Biochemist: How does a nanobody grip a site made mostly of loops, where acidic side chains and backbone groups must trade water for protein partners? The target is a HIRAN domain-containing protein from Methanobrevibacter.

Target sequence: MDDKELYTTIVGLKNYEGNKVFKIGSIVRLVKEPDNDYDLEAIACENKYIGKTGYIANSANTVTKGTMSAGRIYDKIGDVSYCEVKFVSKDSVIAKVLSDDKIEELKKENVEDTFFNPQLD

Starting nanobody: EVKLVESGGGLVQPGGSLRLSCAASGFSISLYGMGWYRQTPGKQRDLVADILIRGKTNYGDSVKGRFTISRDNTKNTVYLQMNSLKPEDTAVYYCAALGPRPGEVAYWGQGTQVTVSS

Computed backbone of the complex, before any changes:
């Protein structure tokens, strides 16, 4: 896969609302946490209404093969970015990082401030 | 490849001291909180001490005042100074690189045995 199709693994679901808040096709907000005193490469995953739902995986034991760790995508995204859910399992979610062009397209189609399609969340 | 390698374990008499070292390779410890956990047979790994990126430390109640965690980012190494050792401190000690949330561990070391007995 080329660099424009970046996939990530979302983990830590059991510490929040579990996998039920992730639906295939829904949008998850990615927020860097530069103030995280535990991990300077931390990228939190957020749902508009629920808040934090997980983190981007950053260890060999949690990153699904074929996806990029948080440390590998950190410099490829801004402080806030978005991804689309592609696969949901009990303990992890595979998501595709959205390009800036795709994000702008989705914002135009969904004029609210609720992560594009709030009803999917 | 990420590795954490502990050293400095061994047999020591009660009241003695040991210094554990944890050498990291494949990543910079400056990016993570680091910690030490310990485990006795049949029990879960318990936090002994951690040291966060900005230098804050936390200790388990049973070791506070006797153990000191430190880090040397230039040597990519974490230390645990263990003083006034008790038989209850006998365990396998694990170095850990912390995950982004309290209580999460991203990487574990192989462990080093510490035995405190007369």
């Amino acid at each position: 896969m080329d660099d424009k199709e970046l996939y990530t693994t979302i983990v830590g679901l059991k510490n929040y609302e579990g996998n039920k808040v992730f639906k295939i096709g829904s949008i998850v907000r990615l927020v860097k946490e530069p103030d995280n005193d535990y991990d300077l490469e931390a990228i939190a995953c957020e749902n508009k209404y629920i808040g934090k739902t997980g983190y981007i995986a950053n260890s060999a034991n949690t990153v699904t093969k074929g996806t990029m760790s948080a440390g590998r995508i950190y410099d490829k995204i801004g402080d806030v970015s978005y991804c689309e859910v592609k696969f949901v399992s009990k303990d992890s979610v595979i998501a595709k990082v959205l390009s800036d062009d795709k994000i702008e397209e989705l914002k135009k189609e969904n004029v609210e401030d609720t992560f594009f399609n709030p009803q999917l969340d | 490849e990420v590795k954490l390698v502990e050293s400095g374990g061994g047999l020591v008499q009660p009241g003695g001291s040991l210094r554990l070292s944890c050498a990291a390779s494949g990543f910079s410890i400056s990016l993570y909180g680091m910690g030490w956990y310990r485990q006795t047979p049949g029990k879960q790994r318990d936090l002994v001490a951690d040291i966060l990126i900005r230098g804050k430390t936390n200790y388990g109640d049973s070791v506070k005042g006797r153990f000191t965690i430190s880090r040397d980012n230039t040597k990519n190494t974490v230390y645990l100074q263990m003083n006034s050792l008790k038989p209850e401190d006998t365990a396998v000690y694990y170095c850990a690189a912390l995950g982004p949330r309290p209580g999460e561990v991203a990487y574990w070391g192989q462990g080093t045995q510490v035995t405190v007995s007369s």

Structural biologist: Every structure and outcome here is computed, with no binding measurements behind it. Numbering runs sequentially along each chain, without an antibody scheme, and all mutations are in the binder.

Biochemist: In CDR3, Tyr107 rests against target Ser59 and hydrogen-bonds to the backbone of target Asn58. What would you expect Tyr107Thr to do to binding?

Structural biologist: Probably strengthen it, so this mutant becomes the current lead. Threonine only grazes target Ser59 and Asn61, but binder Ala106 gains a backbone hydrogen bond to Ser59, which may explain the gain.

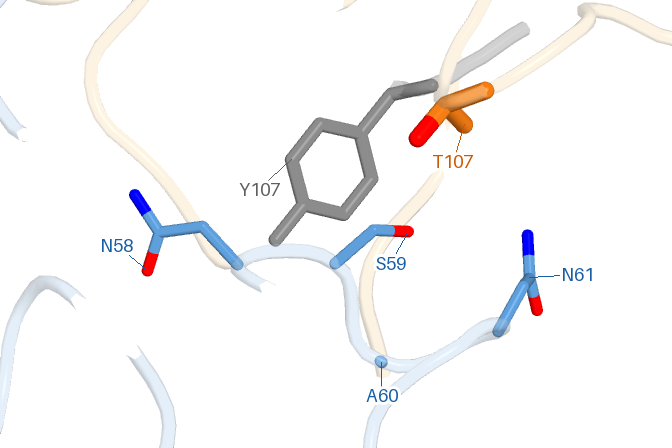
Tyr107Thr beside target Asn58 to Asn61, with the old side chain gray, the new one orange and target residues blue. These views use one predicted model apiece and draw its polar contacts as dashes; a bond that most other predictions lack is treated as absent in the text.

Biochemist: Tyr32 in CDR1 contacts target Asp39 and hydrogen-bonds to Asn58. Does Tyr32Lys impair binding?

Structural biologist: No, predicted binding improves, and lysine is kept. It forms a salt bridge with target Asp39, while binder Arg54 gains one with target Asp35. A positive charge here seems to suit the acidic loop.

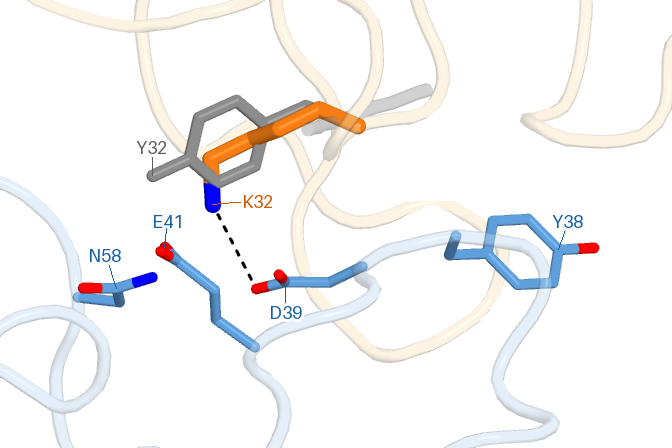
Tyr32Lys with target Tyr38, Asp39, Glu41 and Asn58.

Biochemist: Ala106 bonds to target Ser59 through its backbone, and Thr107 skims that serine. Is Ala106Thr with Thr107Tyr an improvement or a regression?

Structural biologist: A predicted improvement, and both carry forward. Thr106 nestles against target Asn58 and Ser59, which the restored tyrosine hardly reaches, and binder Lys32 adds a salt bridge to target Glu41. Threonine's extra bulk may help, though this pair cannot apportion credit.

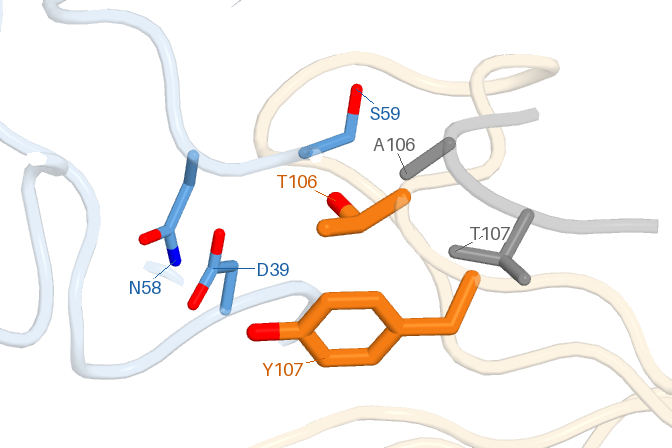
Ala106Thr and Thr107Tyr with target Asp39, Asn58 and Ser59.

Biochemist: Gly33 in CDR1 hydrogen-bonds to target Tyr38, backbone to backbone. After Gly33Ala, how well does the nanobody bind?

Structural biologist: Less well, the model says. The bond survives and alanine touches Tyr38, but binder Leu31 and Lys32 lose contacts with target Glu41, as does binder Pro100 with target Ala42. Even a methyl may nudge the loops out of position, so glycine stays.

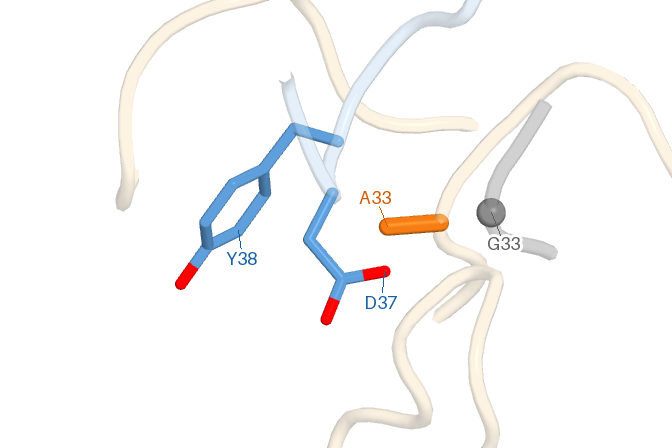
Gly33Ala with target Asp37 and Tyr38.

Biochemist: Leu52 in CDR2 lies against target Asp37 and Tyr38, that glycine's partner. True or false: Gly33Glu with Leu52Phe would cost binding.

Structural biologist: True, the predicted loss is large, and no reliable pose emerges. Crowding or charge repulsion at the acidic loop is plausible, but neither mutation can be singled out.

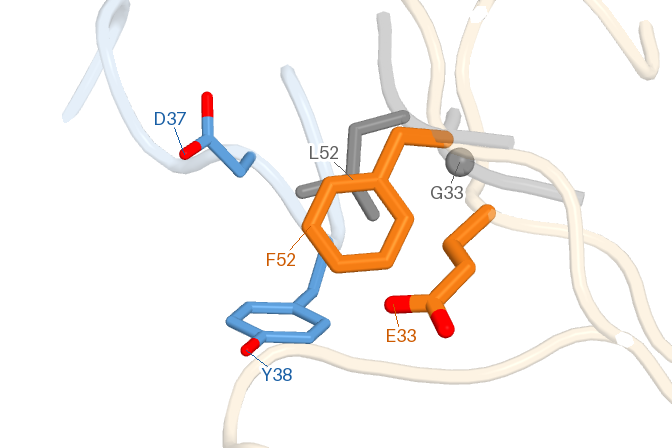
Leu52Phe and Gly33Glu with target Asp37 and Tyr38.

Biochemist: In CDR3, Gly99 brushes target Tyr38 and Asp39. Arg101 hydrogen-bonds to target Asn15 and Tyr16 and leans on Tyr55, while Glu104 also bonds to that asparagine. What do Gly99Glu, Arg101Trp and Glu104Asp together do to binding?

Structural biologist: They strengthen it in the model, giving a new current lead. Trp101 covers target Val11, Gly12, Asn15 and Tyr55. Glu99 only skims target Tyr38 and Thr62, and Asp104 has no lasting contact. Burying the broad indole ring may help, although three things change at once.

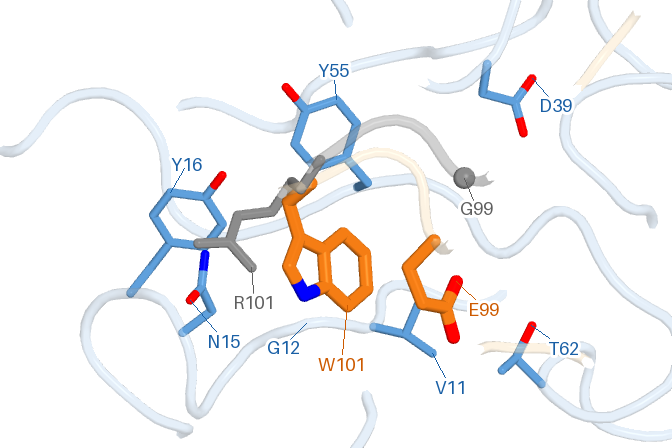
Arg101Trp and Gly99Glu with target residues including Val11, Gly12, Asn15, Tyr55 and Thr62.

Biochemist: Leu31 in CDR1 meets target Leu40 through both packing and a backbone hydrogen bond. What would you expect from Leu31Arg?

Structural biologist: Weaker predicted binding, so leucine stays. Arginine keeps both interactions and adds a salt bridge to target Glu41, so the contacts don't explain the loss.

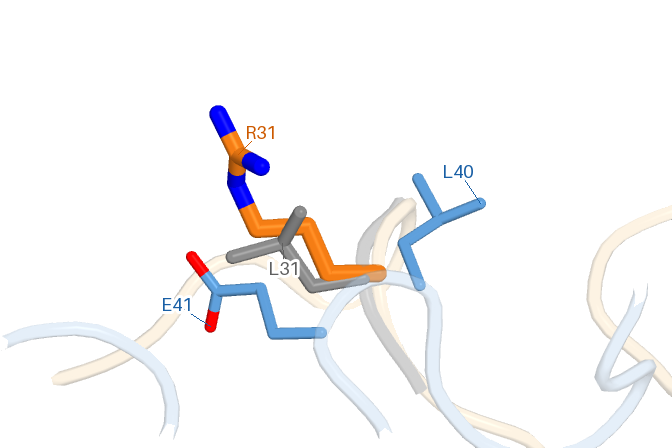
Leu31Arg with target Leu40 and Glu41.

Biochemist: Thr106 now sits against target Ser59 and hydrogen-bonds to it, with a backbone bond to Asn61 too. Does Thr106Glu impair binding?

Structural biologist: Yes, severely, by the prediction. Glutamate still engages Ser59 but brings negative charge near target Asp39, which probably repels it. Binder Lys32 also loses a hydrogen bond to the backbone of target Asn58.

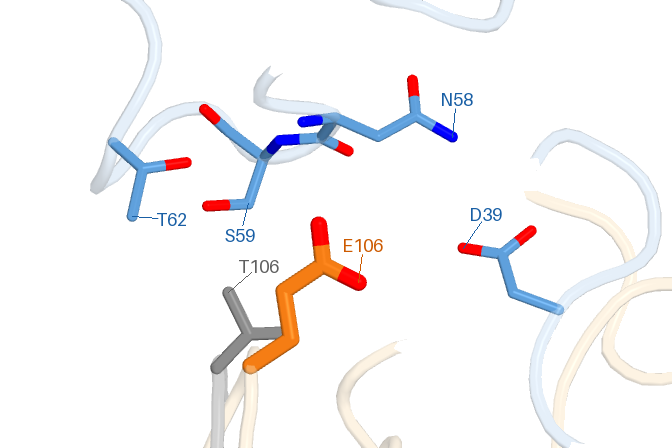
Thr106Glu with target Asp39, Asn58, Ser59 and Thr62.

Biochemist: Tyr107 now lies across target Ser59 and Asn61 and bonds to the Ala60 backbone, whereas Glu99 makes only glancing contacts. Is Glu99Ile with Tyr107Asn an improvement or a regression?

Structural biologist: A large computed regression. Ile99 scarcely reaches target Tyr38, and Asn107 hydrogen-bonds to target Ser59 while binder Thr106 stops doing so. Lost aromatic packing could contribute, but either mutation may matter.

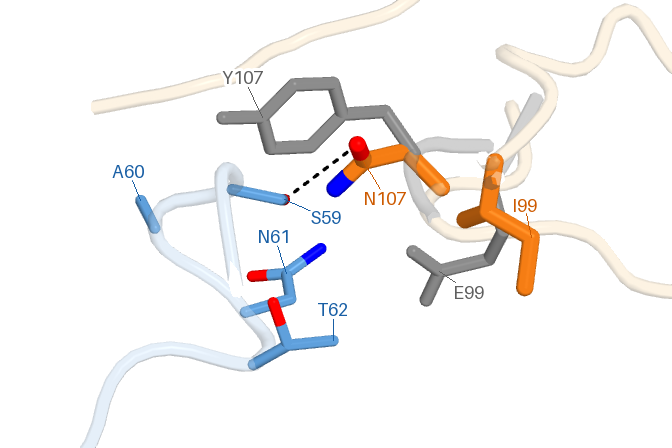
Tyr107Asn and Glu99Ile with target Ser59 to Thr62.

Biochemist: Trp101 spans target Val11, Gly12, Asn15 and Tyr55. After Trp101Thr, how well does the nanobody bind?

Structural biologist: Far less well in the model, which cannot place it reliably. Threonine is presumably too small to cover that patch.

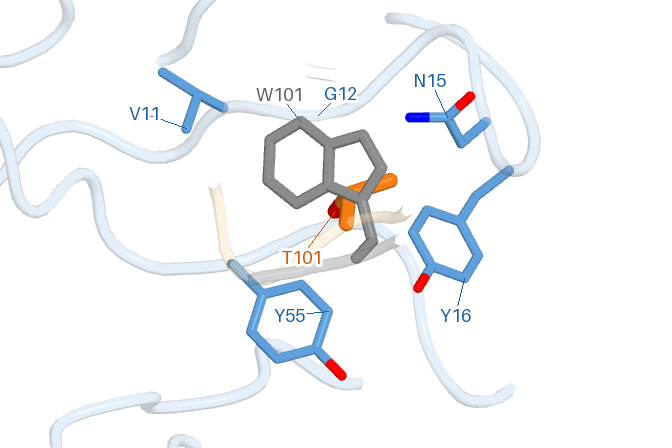
Trp101Thr with target Val11, Gly12, Asn15, Tyr16 and Tyr55.

Biochemist: Return to Leu31, against target Leu40. True or false: Leu31Pro would cost binding.

Structural biologist: True, predicted binding falls sharply. The backbone bond persists, but proline contacts target Glu41 instead of nestling against Leu40. Losing that hydrophobic pairing, or constraining CDR1, may be responsible.

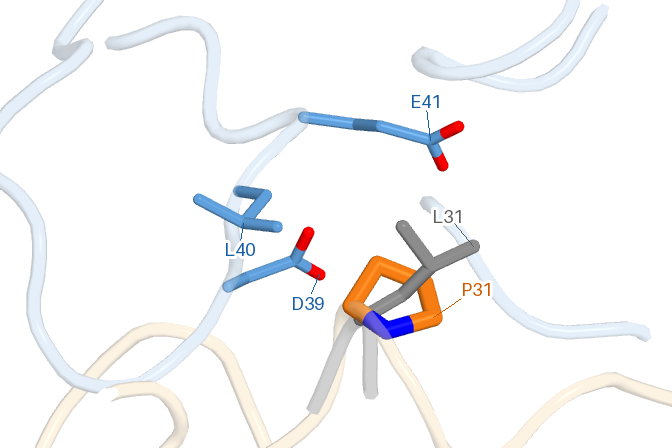
Leu31Pro with target Asp39, Leu40 and Glu41.

Biochemist: Leu52 and CDR3's Leu98 both touch target Tyr38, while Trp101 covers the patch around target Tyr55. What do Leu52Ile, Leu98Trp and Trp101Asn do to binding?

Structural biologist: They are predicted to weaken it greatly, leaving no trustworthy pose. Removing the ring at 101 or crowding Tyr38 could each do harm.

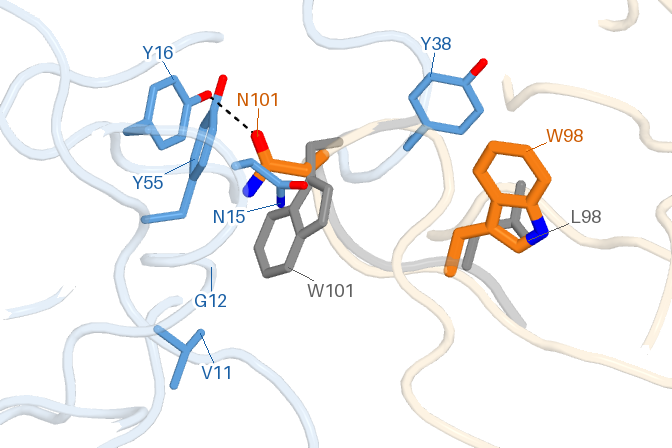
Trp101Asn and Leu98Trp with target residues including Val11, Asn15, Tyr38 and Tyr55.

Biochemist: Trp101Arg replaces the ring on that patch with the original residue. What would you expect?

Structural biologist: Much weaker modelled binding, with no dependable placement. Arginine is accommodated in the earlier designs, so its value apparently depends on its neighbours. Alongside binder Glu99 and Asp104, tryptophan is strongly favored.

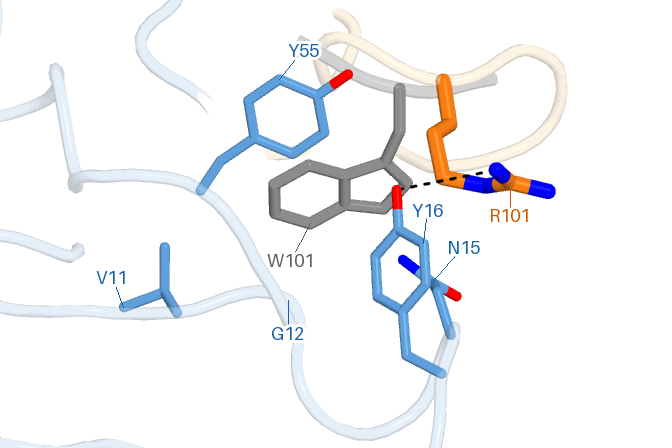
Trp101Arg with target Val11, Gly12, Asn15, Tyr16 and Tyr55.

Biochemist: Thr106 engages target Ser59 and Asn61. Does the reversal Thr106Ala impair binding?

Structural biologist: Yes, the computed loss is large. Alanine retains the backbone bond to Asn61 but gives up Ser59, and binder Lys32 releases target Asn58, although CDR2 gains contacts with target Asp37. Threonine probably matters because it both packs and hydrogen-bonds without carrying charge.

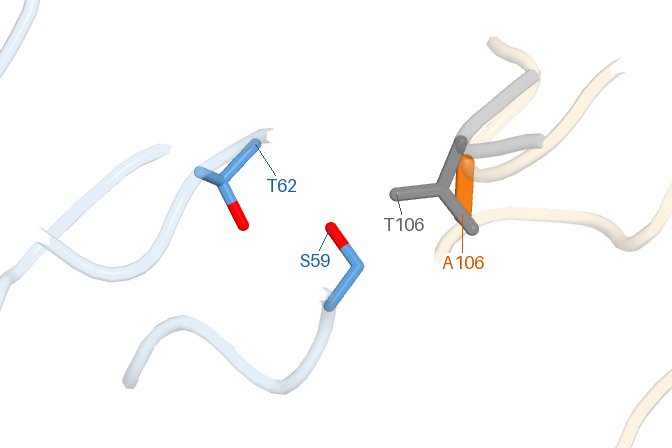
Thr106Ala with target Ser59 and Thr62.

Biochemist: Trp101Tyr changes the aromatic ring over target Val11, Gly12, Asn15 and Tyr55. Improvement or regression?

Structural biologist: A predicted regression, though milder than with threonine or arginine. Tyrosine keeps most of the patch, trading target Val11 for Tyr16. The smaller ring seems only a partial substitute.

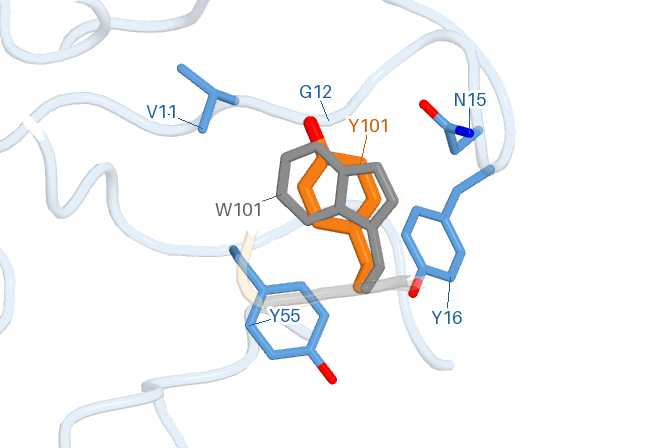
Trp101Tyr with target Val11, Gly12, Asn15, Tyr16 and Tyr55.

Biochemist: Tyr107 contacts target Ser59, Ala60 and Asn61. After Tyr107Asn alone, how well does the nanobody bind?

Structural biologist: Far less well, according to the model. Asparagine merely brushes Asn61. Since threonine beats tyrosine here in the starting design, the ring's value probably depends on the surrounding mutations.

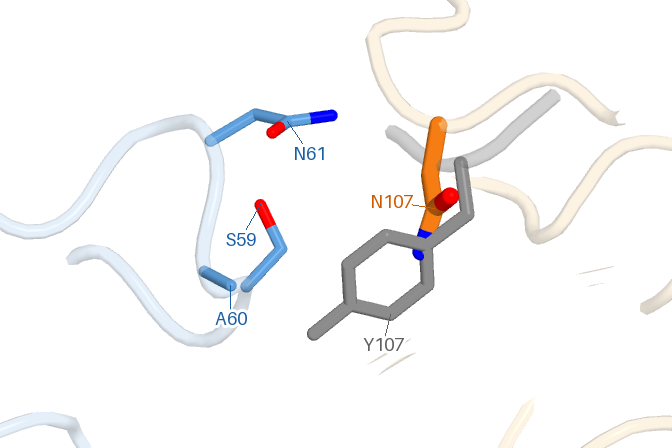
Tyr107Asn with target Ser59, Ala60 and Asn61.

Biochemist: Ile53 in CDR2 lies along target Asp37 to Leu40, sharing a backbone bond with Asp37, and Glu99 grazes target Tyr38 and Thr62. True or false: Ile53Arg with Glu99Asp would cost binding.

Structural biologist: True, the predicted cost is heavy, and the pose becomes uncertain. Losing isoleucine's broad packing is a plausible cause, but it is never changed alone.

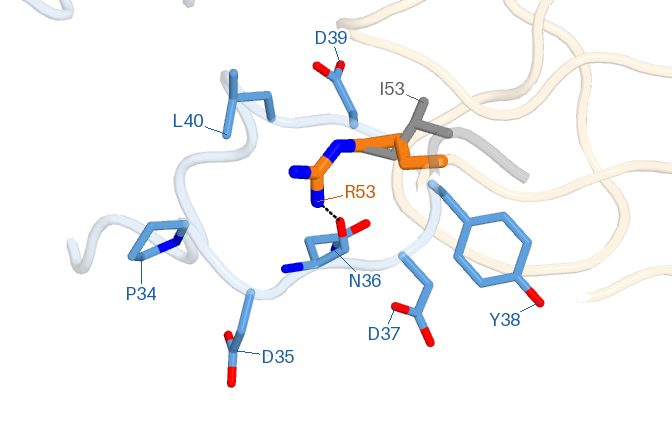
Ile53Arg with target Pro34 to Leu40.

Biochemist: Which design comes out best?

Structural biologist: The current lead, carrying Tyr32Lys, Gly99Glu, Arg101Trp, Glu104Asp and Ala106Thr. It has a confidently modelled interface and is predicted to bind far better than the start.

Final sequence: EVKLVESGGGLVQPGGSLRLSCAASGFSISLKGMGWYRQTPGKQRDLVADILIRGKTNYGDSVKGRFTISRDNTKNTVYLQMNSLKPEDTAVYYCAALEPWPGDVTYWGQGTQVTVSS

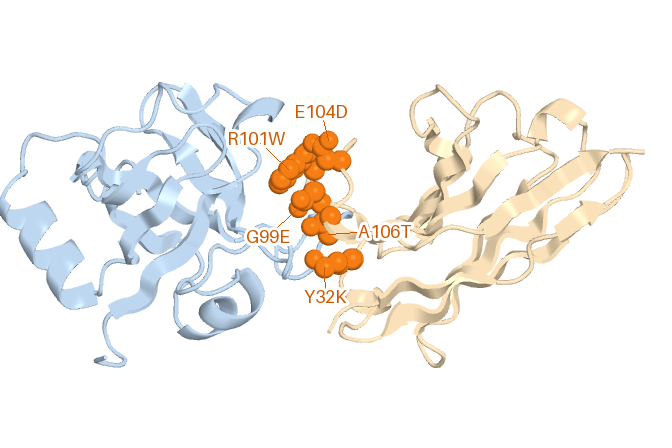
The final complex, with the target pale blue, the binder pale orange and side chains that differ from the start as orange spheres.

Biochemist: So what does this target want from a binder?

Structural biologist: The predictions favor backbone pairing between binder positions 31, 33 and 53 and the target's Asp37 to Leu40 loop, with leucine at 31, glycine at 33 and probably isoleucine at 53. Binder Leu52, Leu98 and Pro102 surround target Tyr38, while binder Lys32 and Arg54 answer target Asp39 and Asp37. In CDR3 they favor a large aromatic at 101, threonine at 106 and, in that setting, tyrosine at 107. They disfavor bulk at 33, proline at 31, negative charge at 106, and shrinking those three CDR3 side chains. Positive charge needs careful placement even on this acidic site: lysine helps at 32, yet arginine hurts at 31 despite its salt bridge.